The target is a Rop-like protein from Bradyrhizobium.

Target sequence: MSDEDLKHLMNAREALVHKRLTWAQAIASSDAPDNAIRSIVEVQRAIEVVDFAIEELEQAELDEELAEDEEDNS

Starting antibody Fv, numbered sequentially along each chain: VH: QVQLVESGGGLVQPGGSLRLSCAASGFTFSDAIMSWVRQAPGKGLEWVSAIGNSVGVTYYADSVKGRFTISRDNSKNTLYLQMNSLRAEDTAVYYCARLPDGARLRKQPPVWGQGTLVTVSS VL: QSALTQPASVSGSPGQSITISCTGTSSDIGSDARLSWYQQHPGKAPKLMIYGVRVRPSGVSNRFSGSKSGNTASLTISGLQAGDEADYYCSSYVWKDYRYVFGTGTKVEIK

Predicted starting complex, target first:
């Protein structure tokens, strides 16, 4: 479950980073079109949301690791 | 077994060019984030470049930006480093590396090749 | 490019324990970073000893252990043996940037 989810999130993140570069190039090479500026802001927000989701999956993995390290009770 | 085998190193004059290759086997190459790391003789390790597995976003150390180009061919399981405008300071053993899968703490260790020597000398 | 700071050398007697430190900025070794330690004998490629701060790969002795507190990572080698004499590098993988940062290296000497 978490391995496949992490792979999807990392692939999505890379695609968003690529889109951010593409929009930055469009802004730099044209008369600052409003939709390109709006789009790069939206892409940056999406990256931050994806990063939060990745960090949550990583925290869940760490919490699971700590639970597995608990002292034997029986 | 996971293997990374670098090739293409050699002697080159300052200002020259060289292309390194890294043949990968034993894992799904198209899922891996790949990197180059180098070590100058008698010196420490230095990260050079990385490339993503999906759309292939590239990253470079400041010392090589504009001169080196990382690329990959997933159909051949091969990573490349095109090195242009070479300087004496680029003399090093170059290692191919598979980076950990993103934020993963425990599941996928980094993997390294054995290296290929590049010597830049006039 | 910045480097993580390690002591230039650490020495110990056979059977003793030593600790190698690795310190950097929060951007290089903070919460977004994944820590590894490499052992390198002369003329050989680096060998992974620890990854994920404290995980030992298969085939690495339990005499090697890793930890991290704040912006400092530590490698502890217990029960020092002649074969432990080598250079040791920490590294930090900053996953958001696909960027490695390496330590300056520590020579371990057995005296």
């Amino acid at each position: 479950m978490s391995d496949e989810d992490l792979k999807h999130l990392m692939n999505a993140r890379e695609a968003l980073v690529h889109k951010r570069l593409t929009w930055a190039q469009a802004i730099a090479s044209s008369d600052a079109p409003d939709n390109a500026i709006r789009s790069i802001v939206e892409v940056q927000r999406a990256i931050e949301v994806v990063d939060f989701a990745i960090e949550e999956l990583e925290q869940a993995e760490l919490d699971e690791e700590l639970a597995e390290d608990e002292e034997d009770n029986s | 077994q996971v293997q990374l085998v670098e090739s293409g190193g050699g002697l080159v004059q300052p200002g020259g060019s060289l292309r390194l290759s890294c043949a990968a086997s034993g894992f799904t190459f198209s899922d891996a984030i790949m990197s180059w790391v180098r070590q100058a003789p008698g010196k420490g390790l230095e990260w050079v470049s990385a490339i993503g597995n999906s759309v292939g976003v590239t990253y470079y150390a400041d010392s090589v930006k504009g001169r080196f180009t990382i690329s990959r061919d997933n159909s051949k399981n091969t990573l490349y480093l095109q090195m242009n405008s070479l300087r004496a300071e680029d003399t090093a053993v170059y290692y191919c590396a598979r980076l950990p899968d993103g934020a993963r703490l425990r599941k996928q260790p980094p993997v390294w090749g054995q290296g290929t020597l590049v010597t830049v000398s006039s | 490019q910045s480097a993580l700071t390690q002591p230039a050398s650490v020495s110990g007697s056979p059977g003793q324990s030593i600790t190698i430190s690795c310190t950097g900025t929060s951007s290089d070794i903070g919460s977004d970073a994944r820590l590894s330690w490499y052992q390198q004998h002369p003329g050989k490629a680096p060998k992974l000893m620890i990854y994920g701060v404290r995980v030992r790969p298969s085939g690495v002795s339990n005499r090697f252990s890793g930890s991290k507190s704040g912006n400092t990572a530590s490698l502890t080698i217990s029960g020092l043996q002649a074969g432990d004499e080598a250079d040791y590098y920490c590294s930090s993988y900053v996953w958001k940037d696909y960027r490695y940062v390496f330590g300056t290296g520590t020579k371990v000497e057995i005296k």

All structures and binding outcomes here are computed, not measured.

## Candidate 1

Problem: What do heavy-chain N53I in CDR-H2 and light-chain K96R in CDR-L3 do together?

Solution: The prediction is about level, so the starting design remains the baseline. Isoleucine keeps the backbone hydrogen bond to target E14 and adds packing against N11 and E14. Arginine adds a salt bridge to target D51 but puts its charge near R13. Gains and costs may cancel.

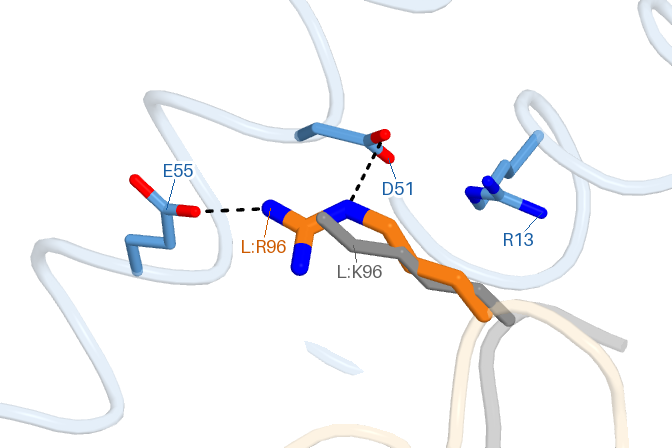
Light-chain K96R near target R13, D51 and E55, with the old side chain gray, the new one orange and target residues blue. Here and below, any dashes link polar atoms that lie close in one sampled model; the text follows the consensus of the predictions, so the two can differ.

## Candidate 2

Problem: How does heavy-chain G52D in CDR-H2 fare with light-chain R54H in CDR-L2?

Solution: The pair comes out far behind in the prediction and is dropped. The glycine only grazes target E14, and the arginine has no stable contact. The candidate cannot be placed reliably, so crowding near E14 is only a possible explanation.

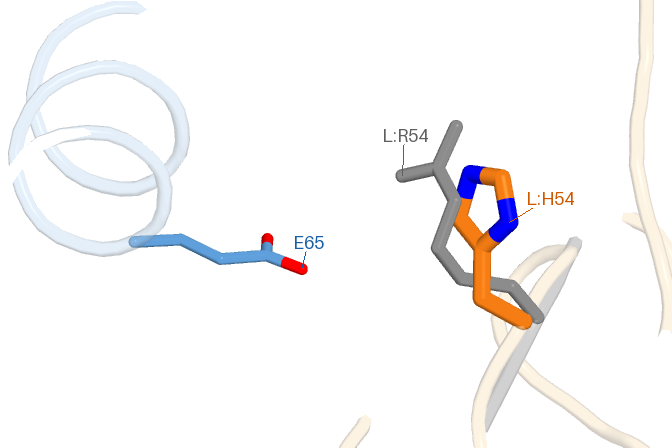
Light-chain R54H overlaid on the baseline pose, with target E65.

## Candidate 3

Problem: What follows from heavy-chain V57R in CDR-H2 plus light-chain Y98L in CDR-L3?

Solution: This is a poorer predicted binder, and the baseline stands. Valine lies against target E14, V17 and H18, whereas arginine touches only E14 in a shifted pose. Light-chain position 98 stays marginal, so lost packing at heavy-chain 57 is the likelier cause, though neither change is isolated.

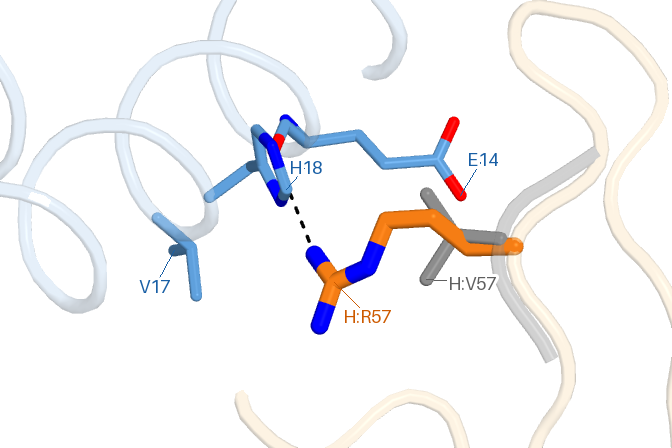
Heavy-chain V57R with target E14, V17 and H18, the old binder overlaid on the new pose.

## Candidate 4

Problem: What is the effect of heavy-chain R104L in CDR-H3?

Solution: Predicted binding hardly moves, and arginine stays. Leucine gives up salt bridges to target D3 and E61, keeps packing against L6 and E61, and reaches E58. The added packing may offset the lost charge pairs.

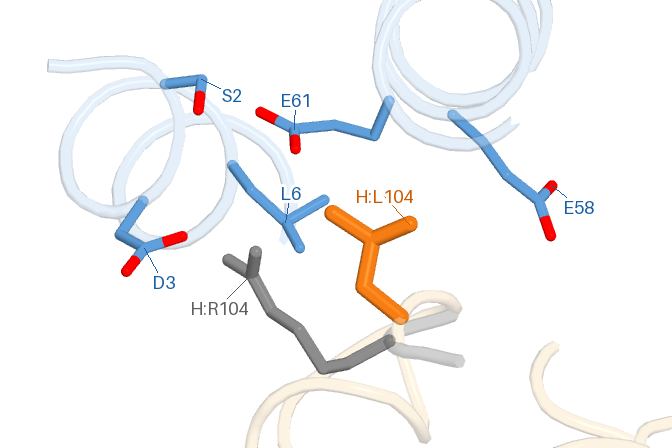
Heavy-chain R104L with target D3, L6, E58 and E61.

## Candidate 5

Problem: How does heavy-chain V57L fare with light-chain A33K in CDR-L1?

Solution: The pair comes out ahead in the prediction and becomes the baseline. Leucine keeps valine's contacts with target E14, V17 and H18, while light-chain position 33 has no steady partner before or after. Elsewhere, heavy-chain D101 meets target L6, heavy-chain R104 gains a backbone hydrogen bond to target E58, and light-chain W95 meets target R13. Leucine may fill its nonpolar patch better, but either change could be responsible.

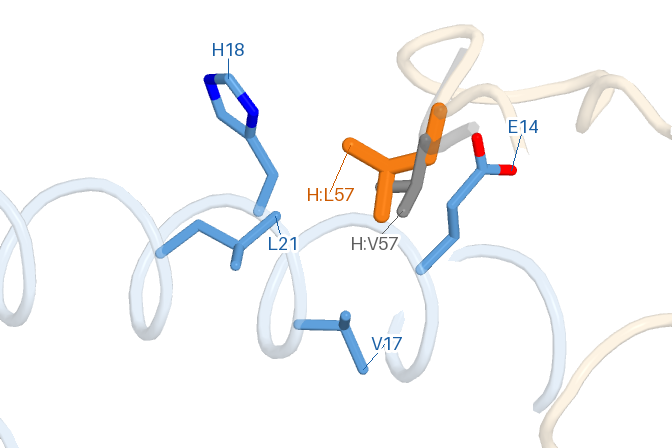
Heavy-chain V57L with target E14, V17, H18 and L21.

## Candidate 6

Problem: What does heavy-chain G56F do in CDR-H2?

Solution: It roughly ties in the prediction and is not kept. The hydrogen bond to target E14 comes from the backbone and survives, while the ring finds nothing on the target to pack against.

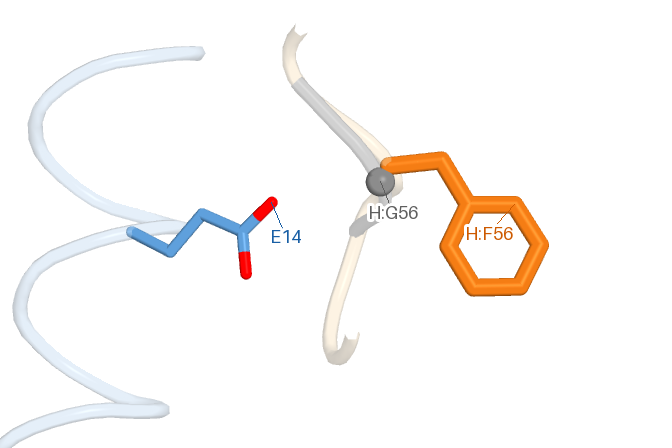
Heavy-chain G56F with target E14.

## Candidate 7

Problem: How does heavy-chain S54N, in the same loop, compare?

Solution: It is a comparable predicted binder, so serine stays. Both small polar residues hydrogen-bond to the backbone of target N11, rest against N11 and E14, and hold E14 through their own backbone.

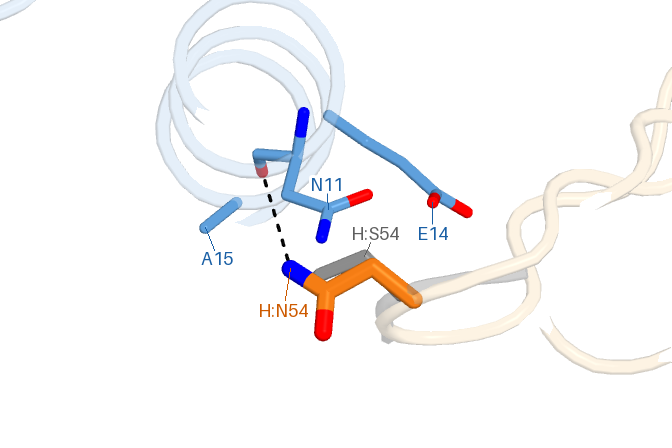
Heavy-chain S54N with target N11, E14 and A15.

## Candidate 8

Problem: What happens with heavy-chain G52N alone?

Solution: The result is a far poorer predicted binder, and it is discarded. Glycine sits just within reach of target E14; with asparagine, no reliable pose emerges. Since asparagine is neutral, the trouble may be limited room or a backbone shape that needs glycine.

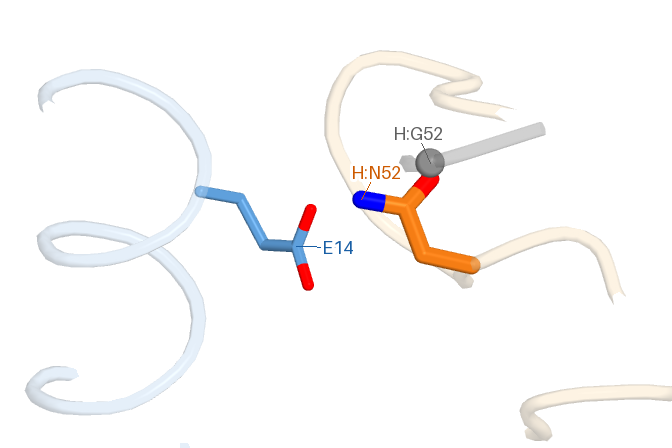
Heavy-chain G52N with target E14.

## Candidate 9

Problem: Where does heavy-chain N53L with light-chain K96E land?

Solution: It comes out behind in the prediction, leaving the baseline in place. The pose moves, and leucine trades a hydrogen bond to target N11 for packing against M10 and N11. Glutamate loses lysine's salt bridges to target D51 and E55. Repulsion from those acids is plausible, though the pairing obscures the cause.

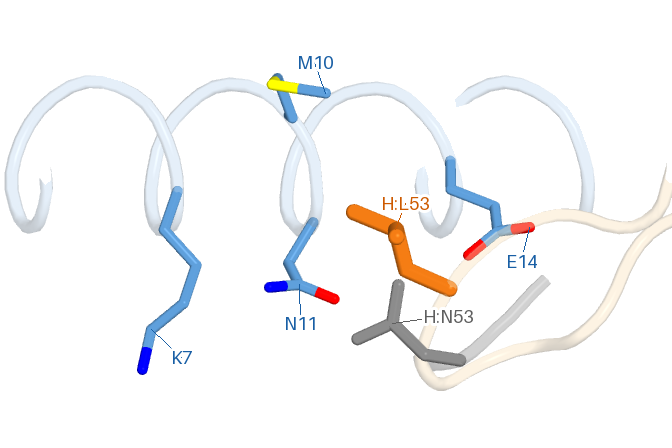
Heavy-chain N53L with target K7, M10, N11 and E14.

## Candidate 10

Problem: What does heavy-chain G56S/L57F do?

Solution: It falls far behind in the prediction and is set aside. The binder shifts, both positions lose their backbone hydrogen bonds to target E14, and phenylalanine lacks leucine's contacts with V17 and H18. The ring may be too bulky, although serine could contribute.

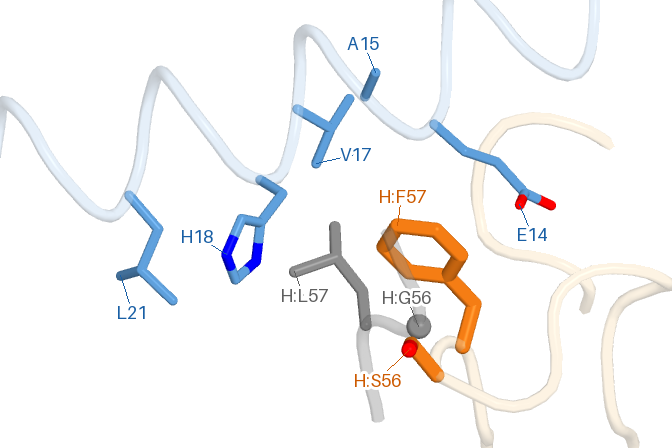
Heavy-chain G56S/L57F with target E14, V17 and H18.

## Candidate 11

Problem: How does heavy-chain S54M fare?

Solution: The prediction is essentially unchanged, and so the baseline stays. Methionine loses serine's hydrogen bond to the backbone of target N11 but preserves the packing and the backbone bond to E14. The hydroxyl therefore seems dispensable.

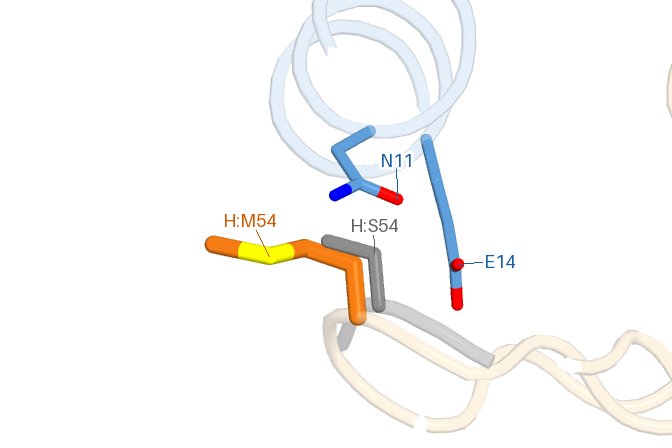
Heavy-chain S54M with target N11 and E14.

## Candidate 12

Problem: What follows from heavy-chain L57Q?

Solution: Glutamine gives a poorer predicted binder, so leucine stays. It gains a hydrogen bond to target H18 but loses contact with V17. This single change suggests that nonpolar packing is worth more here than an added polar bond.

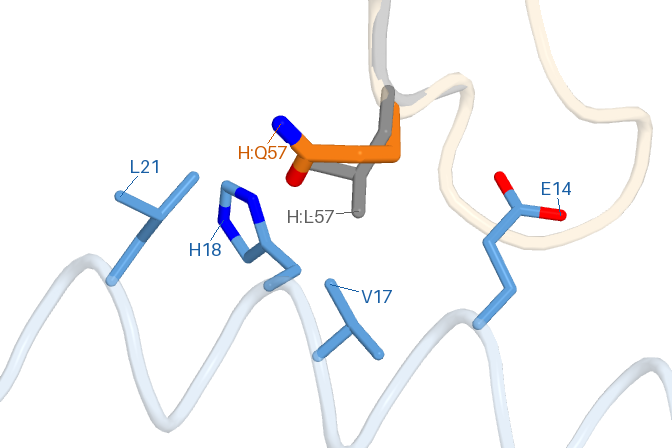
Heavy-chain L57Q with target E14, V17, H18 and L21.

## Candidate 13

Problem: How does heavy-chain S54G/V55D in CDR-H2 compare?

Solution: It is a much poorer predicted binder and goes no further. In the baseline, these positions cover target N11, E14, A15 and H18; the candidate has no dependable pose. Aspartate may repel E14 and glycine may loosen the loop, but their effects cannot be separated.

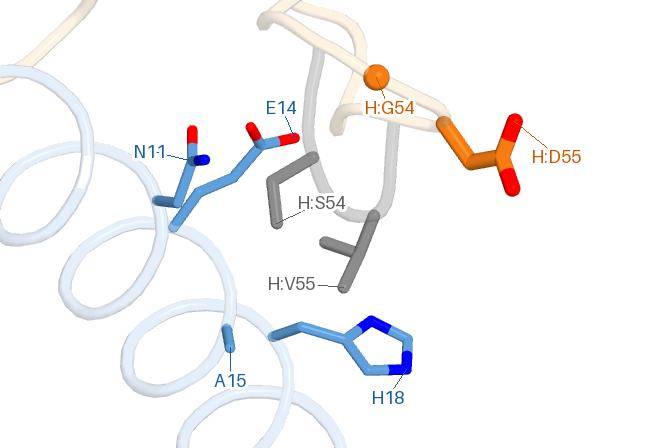
Heavy-chain S54G/V55D overlaid on the baseline pose, with target N11, E14, A15 and H18.

## Candidate 14

Problem: What happens when heavy-chain N53R joins light-chain Y93E in CDR-L3?

Solution: The candidate comes out behind in the prediction, and neither change is kept. Arginine loses asparagine's hydrogen bond to target N11 as the binder repositions. Light-chain position 93 has no stable target contact either way, but an indirect effect remains possible.

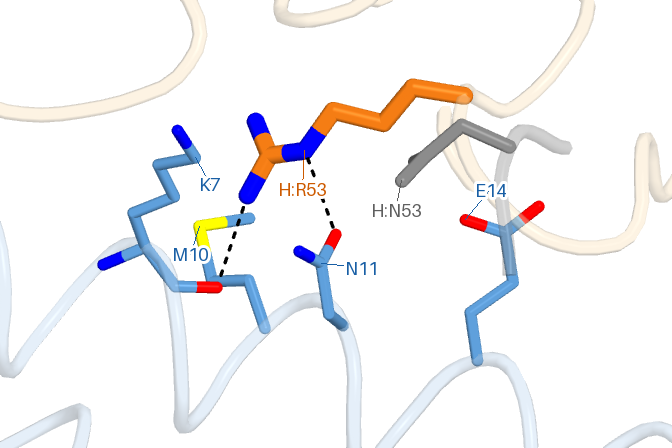
Heavy-chain N53R with target K7, M10, N11 and E14.

## Candidate 15

Problem: What is the effect of heavy-chain S54D?

Solution: It trails the baseline in the prediction and is dropped. Aspartate loses the hydrogen bond to target N11 and the packing against E14, and heavy-chain N53 loses its backbone bond to that glutamate. Since similarly shaped asparagine is tolerated, charge repulsion is the likely reason.

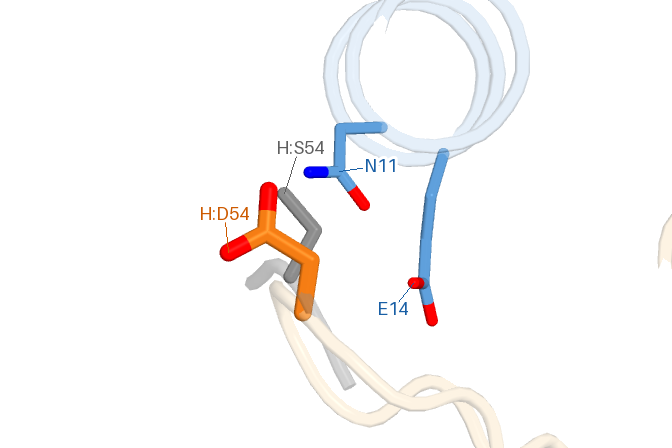
Heavy-chain S54D with target N11 and E14.

## Candidate 16

Problem: Where does heavy-chain G52N/N53L land?

Solution: The prediction puts it far behind, and the baseline holds. The new asparagine hydrogen-bonds to target E14, but the pose moves: heavy-chain position 53 loses its contacts, and heavy-chain S54 lets go of E14. A side chain at 52 again appears to disrupt the loop's fit.

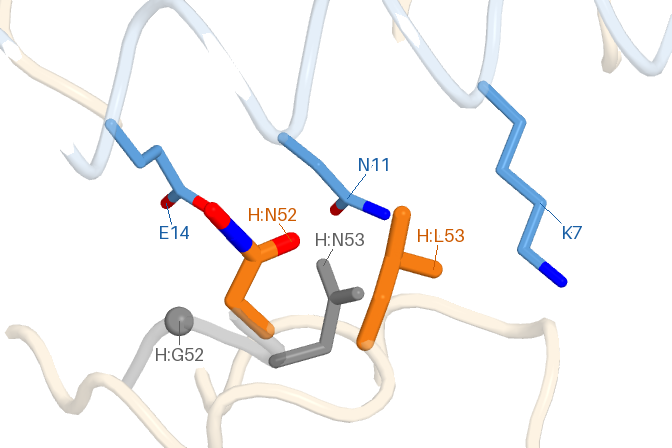
Heavy-chain G52N/N53L with target K7, N11 and E14.

## Candidate 17

Problem: What does heavy-chain A103N do in CDR-H3?

Solution: It is a better predicted binder and becomes the baseline. Asparagine keeps alanine's backbone hydrogen bond to target E58, while heavy-chain R104 loses its own. The contacts do not explain the gain.

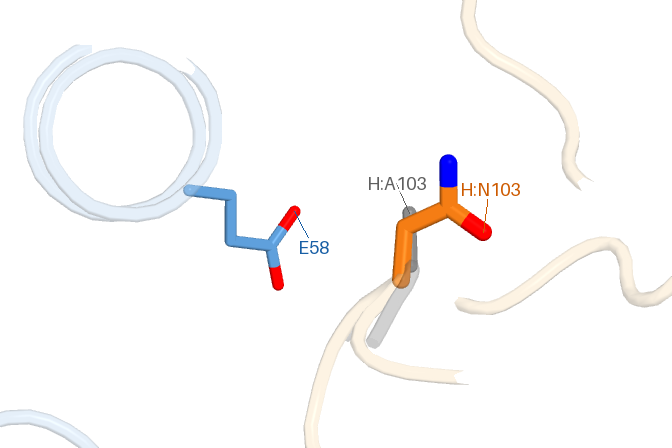
Heavy-chain A103N with target E58.

## What the predictions favor

The best design carries heavy-chain V57L/A103N and light-chain A33K. It is a far better predicted binder than the start, with moderate confidence in its modelled interface.

Final sequence: VH: QVQLVESGGGLVQPGGSLRLSCAASGFTFSDAIMSWVRQAPGKGLEWVSAIGNSVGLTYYADSVKGRFTISRDNSKNTLYLQMNSLRAEDTAVYYCARLPDGNRLRKQPPVWGQGTLVTVSS VL: QSALTQPASVSGSPGQSITISCTGTSSDIGSDKRLSWYQQHPGKAPKLMIYGVRVRPSGVSNRFSGSKSGNTASLTISGLQAGDEADYYCSSYVWKDYRYVFGTGTKVEIK

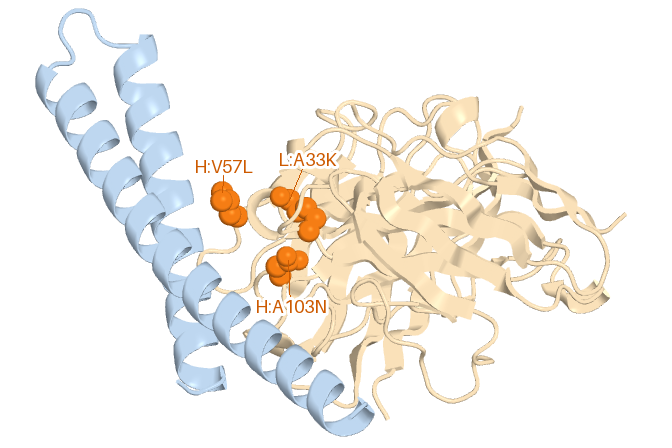
The final complex, with the target pale blue, the binder pale orange and side chains that differ from the start as orange spheres.

The predictions favor a CDR-H2 loop that grips target E14 through the backbone of heavy-chain positions 53 to 57. Within that loop, they prefer glycine at 52 and a medium-sized aliphatic side chain at 57, against target V17 and H18. Heavy-chain 54 accepts neutral serine, asparagine or methionine, and heavy-chain V55 covers target A15 and H18.

Elsewhere, positive side chains meet acidic ones: light-chain K96 pairs with target D51 and E55, heavy-chain R104 and K107 with target D3 and E61, and heavy-chain R106 with target E65 and D69. Leucine does about as well at heavy-chain 104, and asparagine is preferred to alanine at 103. Light-chain W95 supplies aromatic packing against target M10, R13 and I54.

The predictions argue against replacing heavy-chain G52, bringing an acid close to target E14, or making heavy-chain 57 polar. On weaker evidence from paired changes, they also disfavor an aromatic ring at heavy-chain 57 and a charge reversal at light-chain 96.